Student: The target is a DUF4160 domain-containing protein, possibly just one domain of it: MAVWKQIIAGCEVKIHNVDHRPPHCHAVVVGRDLRIDLRTLEVLNPPPKQLPPPLLRGLAECQAELLGAWDRVKVVPSGSSPGVW

The starting binder is a nanobody: QVQLVESGGGLVQPGGSLRLSCAASGSLFILSTMGWYRQAPGKQRELVAHINSKGSTYYADSVKGRFTISRDNAKNTVYLQMNSLKPEDTAVYYCNEKVIVEDPDDPDSARPYNSWGQGTQVTVSS

Backbone model:
């Protein structure tokens, strides 16, 4: 389940309702599920760190909204399997 | 490559005000999203506010209505006006410059680059 979900540049982007720090979103890019830091917009995992420019620009345009949505996440300790709750 | 120089920190009583400044070197400032982060002892660094190249702003809930971020592109400088300061605002405040850089050799690749200042101490204590 997600507190926030949209298609950006053809990629599904969402913020899970239960997840662990740091603040991040999940983006599906060519079948890869990427975790992207909401403060820096860097790919946390998996590599590579590069993103398609339209996706990165779209994330940047929505950054304030994404960070606001993270405030609704139930944050759990690392090592849990947060995904959906 | 980019140098960020923060100033304006100090000791202030609760209810007081401070204005932080961050001067950026380099020609990419006008394309950047500038931000202020803070880190209190024993805590993780957190975003306080940011302002993109178009002037759109974001504030953490804990500072909304009290803090104002602004930018002066002619001076390559970002500001944080902090009013109604509280003891929980005590932290080292860091300036951040984020620029999206596209790979000149691969039009389908880009990544963000983040630069950080050295930080300025803000202490709110009676």
């Amino acid at each position: 389940m997600a507190v926030w979900k949209q298609i950006i540049a053809g990629c599904e982007v969402k913020i899970h309702n239960v997840d662990h720090r740091p603040p991040h979103c999940h983006a599906v890019v060519v079948g890869r599920d990427l975790r992207i830091d909401l403060r820096t917009l860097e790919v946390l995992n998996p590599p590579p760190k590069q993103l398609p420019p339209p996706l990165l620009r779209g994330l940047a345009e929505c950054q304030a909204e994404l960070l606001g949505a993270w405030d609704r996440v139930k944050v759990v300790p690392s090592g849990s399997s947060p995904g959906v709750w | 490559q980019v140098q960020l120089v923060e100033s304006g920190g100090g000791l202030v009583q609760p209810g007081g005000s401070l204005r932080l400044s961050c001067a950026a070197s380099g020609s990419l400032f006008i394309l950047s999203t500038m931000g202020w982060y803070r880190q209190a002892p024993g805590k993780q660094r957190e975003l306080v506010a940011h302002i993109n190249s178009k002037g759109s702003t974001y504030y953490a809930d804990s500072v909304k209505g009290r803090f104002t971020i602004s930018r002066d592109n002619a001076k390559n400088t970002v500001y944080l006006q902090m009013n109604s300061l509280k003891p929980e605002d005590t932290a080292v405040y860091y300036c951040n410059e984020k620029v999206i850089v596209e790979d000149p050799d691969d039009p389908d690749s880009a990544r963000p680059y983040n630069s950080w200042g050295q930080g300025t101490q803000v202490t709110v204590s009676s």

Where do they meet?

Tutor: On a patch of target helices and loops. The binder's CDR3 covers target T40 to E42 and several residues from K49 to R57, while binder Y58 in CDR2 and L47 in the framework rest on target A64 and L67, respectively. Numbering is sequential along each chain, not an antibody scheme. Nothing is measured in a lab: both the structures and the effect of each substitution are computed.

Student: Is the A110I candidate predicted to outperform the starting design?

Tutor: No, it is predicted to bind far worse. Binder A110 in CDR3 makes a backbone-to-backbone hydrogen bond with target L51 and lies against P53. With isoleucine, no reliable pose emerges. A bulky, branched side chain may keep the backbones from approaching closely.

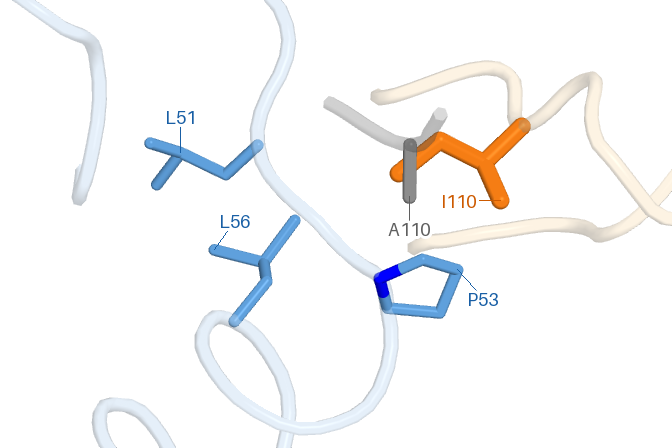
A110I laid onto the earlier pose by target L51, P53 and L56, with the old side chain gray, the new one orange and target residues blue. Each close-up shows one of several predicted models, with close polar atoms joined by dashes; the text follows the consensus of the predictions, so the two can differ.

Student: Is K54I a gain or a loss for binding?

Tutor: A large predicted loss. Binder K54 in CDR2 has no steady target contact in the starting design, yet the isoleucine variant cannot be placed with confidence. The contacts don't explain this.

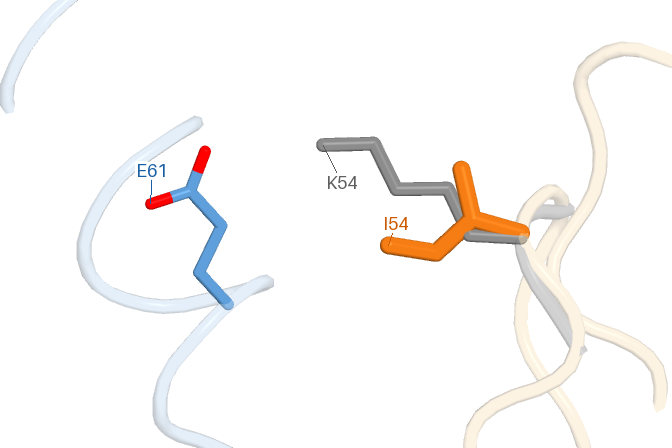
K54I laid onto the earlier pose, with target E61.

Student: How does A110S alter the interaction?

Tutor: The predicted interaction is diminished, though less than with isoleucine. Alanine's fit against target L51 and P53 again gives way to an uncertain pose. Serine is only a little larger but polar, so this spot seems to prefer something both small and nonpolar.

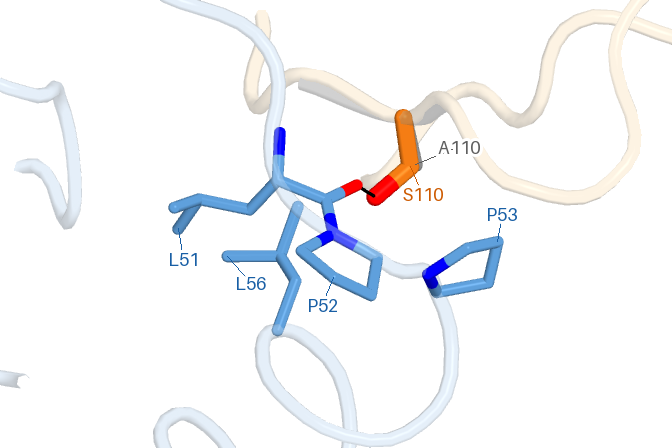
A110S with target L51, P52, P53 and L56.

Student: Weaker or stronger: the binder with N114H?

Tutor: Much stronger in the prediction, and it becomes the running best. Binder N114 in CDR3 rests against target T40. Histidine keeps that contact and adds a hydrogen bond to the T40 backbone. Elsewhere, binder L47 gains contact with target R39, and binder K54 forms a salt bridge with target E61. A ring that can both pack and hydrogen-bond may help seat the whole binder.

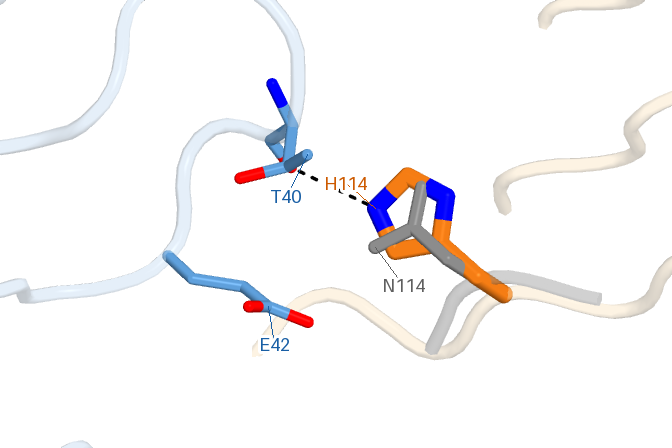
N114H with target T40 and E42.

Student: Would you expect E102Y to destabilise the complex?

Tutor: Yes, it is expected to be greatly destabilised. Binder E102 in CDR3 touches target P53 and forms a salt bridge with R57. Tyrosine leaves no dependable pose, plausibly because a neutral ring cannot replace that charge pairing.

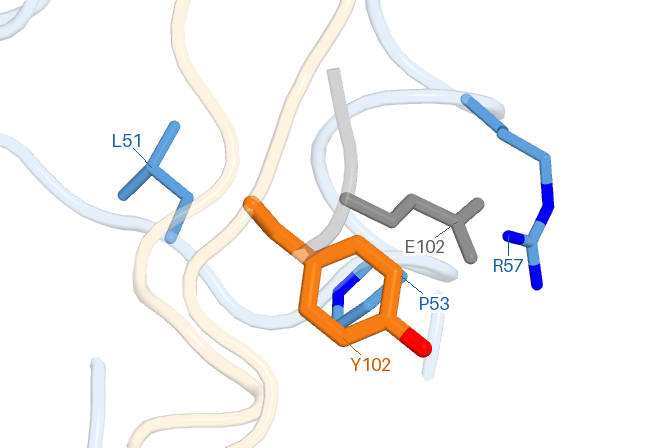
E102Y laid onto the earlier pose, with target L51, P53 and R57.

Student: Does the R111Q candidate outperform the running best?

Tutor: No, its predicted binding falls far short. Binder R111 in CDR3 only grazes target K49 and L56, yet glutamine leaves the pose uncertain. Such light contacts don't account for the loss; arginine might instead support the loop's shape or charge balance.

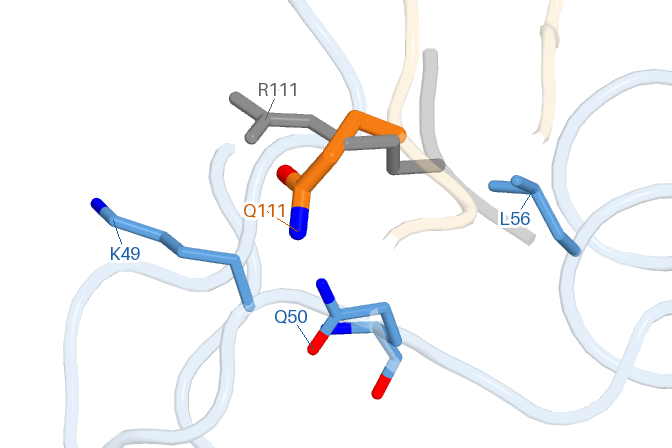
R111Q laid onto the earlier pose, with target K49, Q50 and L56.

Student: Is I100F a gain or a loss, in your view?

Tutor: A large loss, as modelled. Binder I100 in CDR3 nestles against L56 and R57 on a target helix. With phenylalanine, the binder finds no convincing placement. Both side chains are hydrophobic, so the ring's size or shape is the likelier problem.

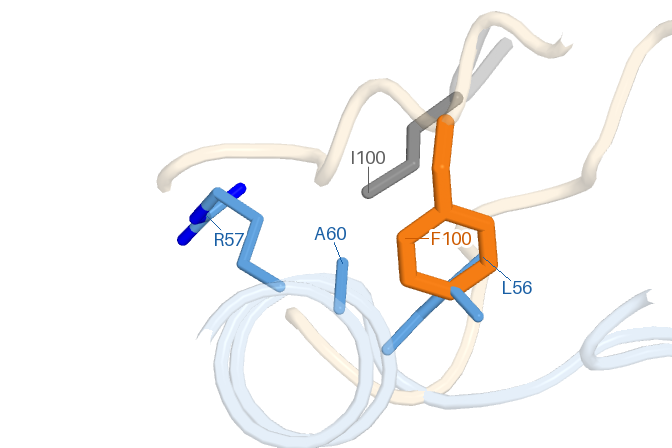
I100F laid onto the earlier pose, with target L56, R57 and A60.

Student: State how P107Y alters the interaction.

Tutor: It leaves the predicted interaction about the same and isn't kept. Binder P107 in CDR3 just brushes target P53, whereas tyrosine lies against V30 and P52. Binder A110 gains contact with target L56, but binder S109 loses target Q50 and binder P112 loses target L56. These changes may cancel out.

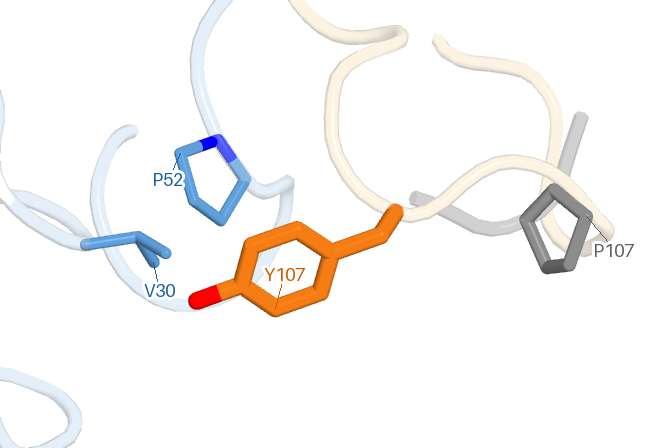
P107Y with target V30 and P52, the old binder laid onto the new pose.

Student: Weaker or stronger with S109Y?

Tutor: Predicted to be weaker. Binder S109 in CDR3 contacts target Q50. Tyrosine keeps that and adds L51, while binder H114 picks up target E42. The added contacts don't explain the decline, though a large ring could strain this part of the loop.

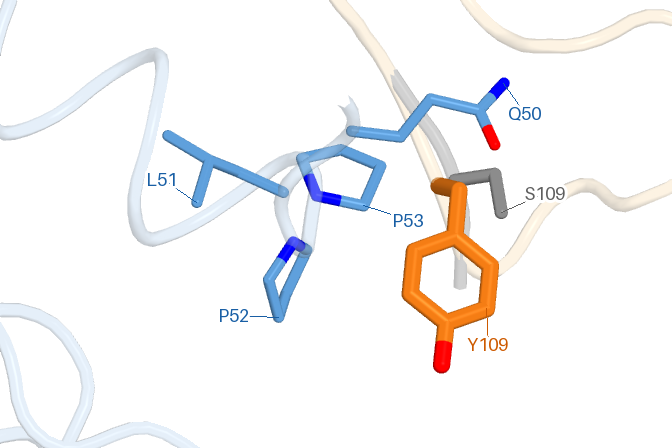
S109Y with target Q50, L51, P52 and P53.

Student: Would you expect D108T to destabilise the complex?

Tutor: No, modelled stability stays about the same, and the running best stands. Aspartate and threonine at this CDR3 position both merely skim target L51, P52 and P53, so the negative charge seems to contribute little.

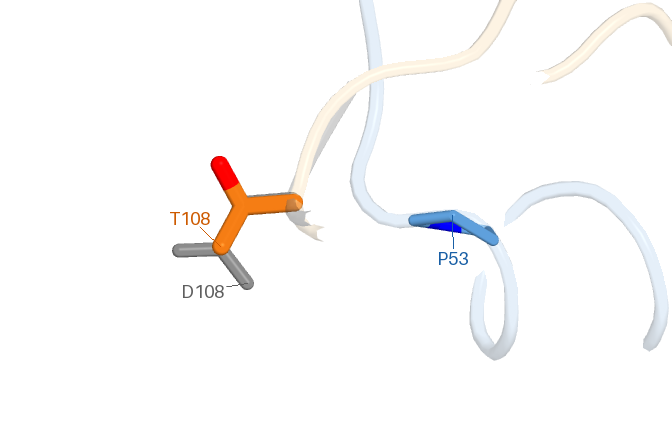
D108T with target P53.

Student: Is it fair to say the N52H candidate outperforms the running best?

Tutor: No, predicted performance is on par, so asparagine stays. Binder N52 in CDR2 hardly reaches target A60 and E61. The larger histidine settles against both, but binder L47 loses contact with target R39, perhaps an even trade.

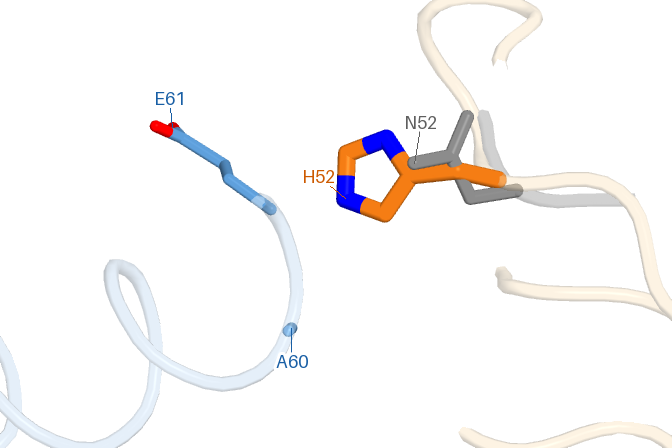
N52H with target A60 and E61.

Student: Is H50M a gain or a loss for binding?

Tutor: A predicted gain, and it joins N114H in the running best. Binder H50 in CDR2 lies against target Q63. Methionine keeps that contact and also reaches L67, while binder N52 gains a hydrogen bond to the backbone of target E61. A flexible, nonpolar chain probably suits the leucine on this helix better than a polar ring does.

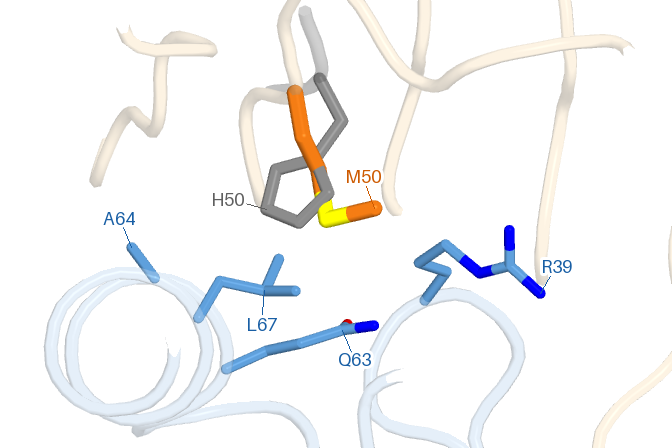
H50M with target R39, Q63, A64 and L67.

Student: How does S109A alter the interaction?

Tutor: The computed interaction is essentially unaltered, and serine is retained. Alanine touches target Q50 just as serine does. Taken with the tyrosine result, this suggests that small size matters more here than the hydroxyl.

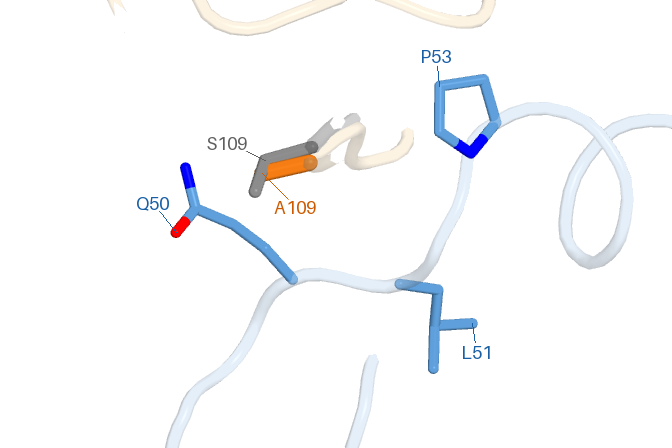
S109A with target Q50, L51 and P53.

Student: Weaker or stronger: the binder with P112S?

Tutor: Weaker, by the prediction. Binder P112 in CDR3 fits against target L41, E42 and L56. Serine trades that for hydrogen bonds to the backbone of T40 and L41. Binder R111 gains contact with target K49 and Q50, while binder N52 loses its bond to target E61. The new bonds apparently don't make up for proline's nonpolar packing, or perhaps its rigidity.

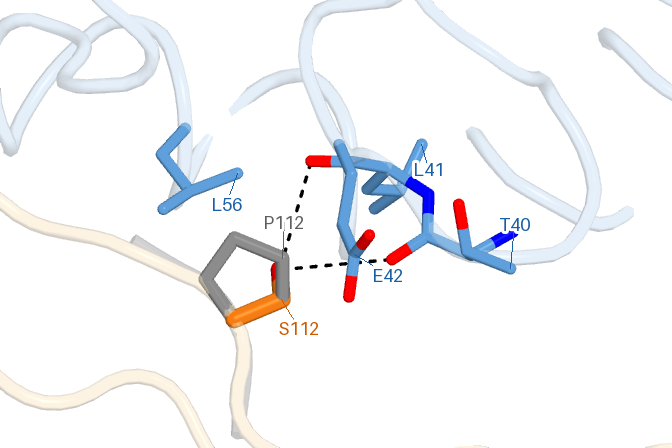
P112S with target T40, L41, E42 and L56.

Student: Would you expect P107A to destabilise the complex?

Tutor: No, predicted stability is about the same, and the substitution isn't carried forward. Alanine, like proline, only brushes target P53. Since tyrosine also makes little difference, this CDR3 position looks tolerant.

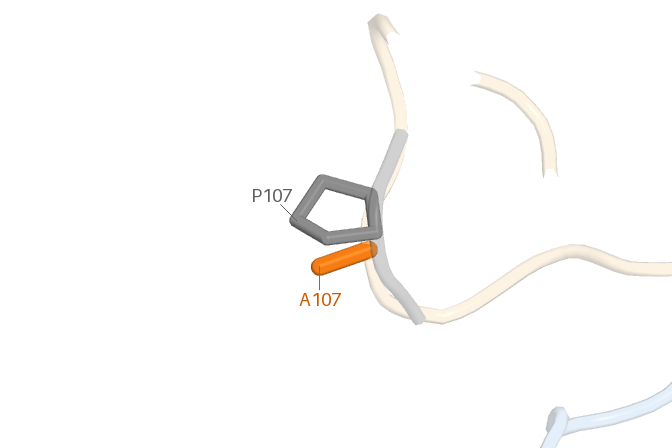
P107A, with no target residue close enough to be drawn.

Student: Does the I100Q candidate outperform the running best?

Tutor: No, it is predicted to underperform. Where isoleucine presses against target L56 and R57, glutamine keeps the L56 contact and hydrogen-bonds to the backbone of P53 and R57. Binder R111 also gains contact with target K49. With phenylalanine losing too, the position seems to need a hydrophobic side chain of moderate size.

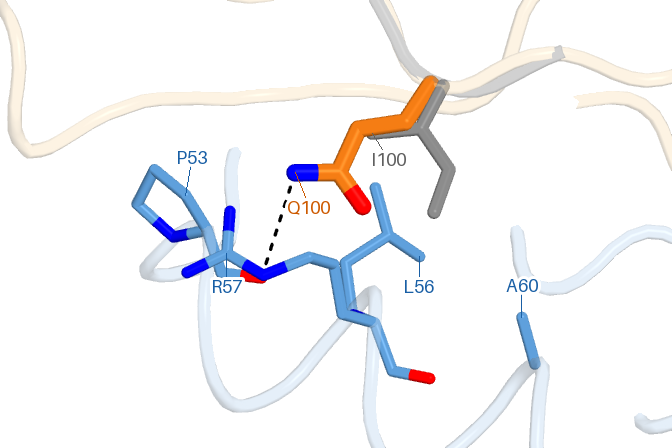
I100Q with target P53, L56, R57 and A60.

Student: Is K98M a gain or a loss?

Tutor: A predicted gain, and it enters the running best. Binder K98 in CDR3 contacts target L41 and hydrogen-bonds to Q63, whereas methionine only lightly touches T40, L41, A60 and Q63. The contacts alone don't explain the improvement. Methionine may avoid the cost of partly burying a positive charge while keeping a similar length.

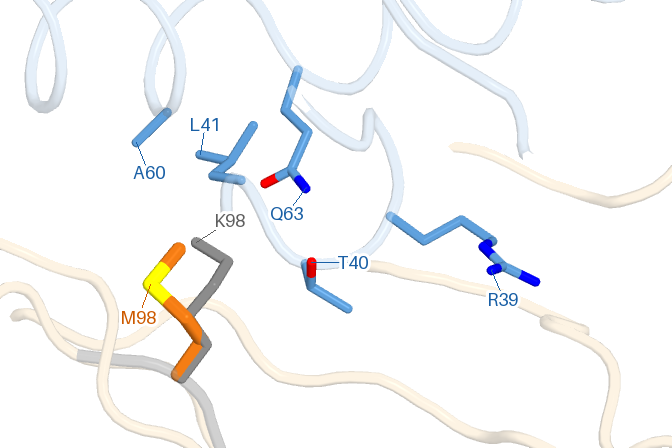
K98M with target R39, T40, L41, A60 and Q63.

Student: Which design is best overall?

Tutor: The one carrying H50M, K98M and N114H. It has a confidently modelled interface and is predicted to bind far better than the start. Its sequence is: QVQLVESGGGLVQPGGSLRLSCAASGSLFILSTMGWYRQAPGKQRELVAMINSKGSTYYADSVKGRFTISRDNAKNTVYLQMNSLKPEDTAVYYCNEMVIVEDPDDPDSARPYHSWGQGTQVTVSS

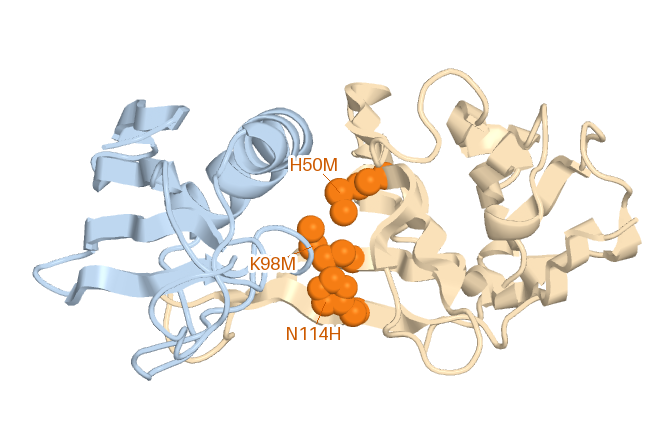
The whole final complex, with the target pale blue, the binder pale orange and the side chains that differ from the start as orange spheres.

Student: What does this target want from a binder?

Tutor: In CDR3, the predictions favor compact nonpolar packing: binder I100 against target L56 and R57, binder P112 against target L41, E42 and L56, and a small alanine at 110, where the backbone pairs with target L51. They also favor glutamate at 102 opposite target R57 and histidine at 114 bonding to the target T40 backbone. Methionine at 98 and arginine at 111 are preferred for less clear reasons.

In CDR2, they favor methionine at 50 against target Q63 and L67, and lysine at 54, which ends up paired with target E61. Binder Y58 lies along target A64, L67 and G68 and hydrogen-bonds to D71, and framework L47 meets target L67, though no candidate tests either position.

The predictions argue against bulk at binder 100, 109 and 110, polar replacements at 100, 110 and 112, and removing the charged residues at 54, 102 and 111. Binder 52, 107 and 108 tolerate the substitutions tried without benefiting. Extra contacts alone are a poor guide, since several candidates add them with no gain in predicted binding.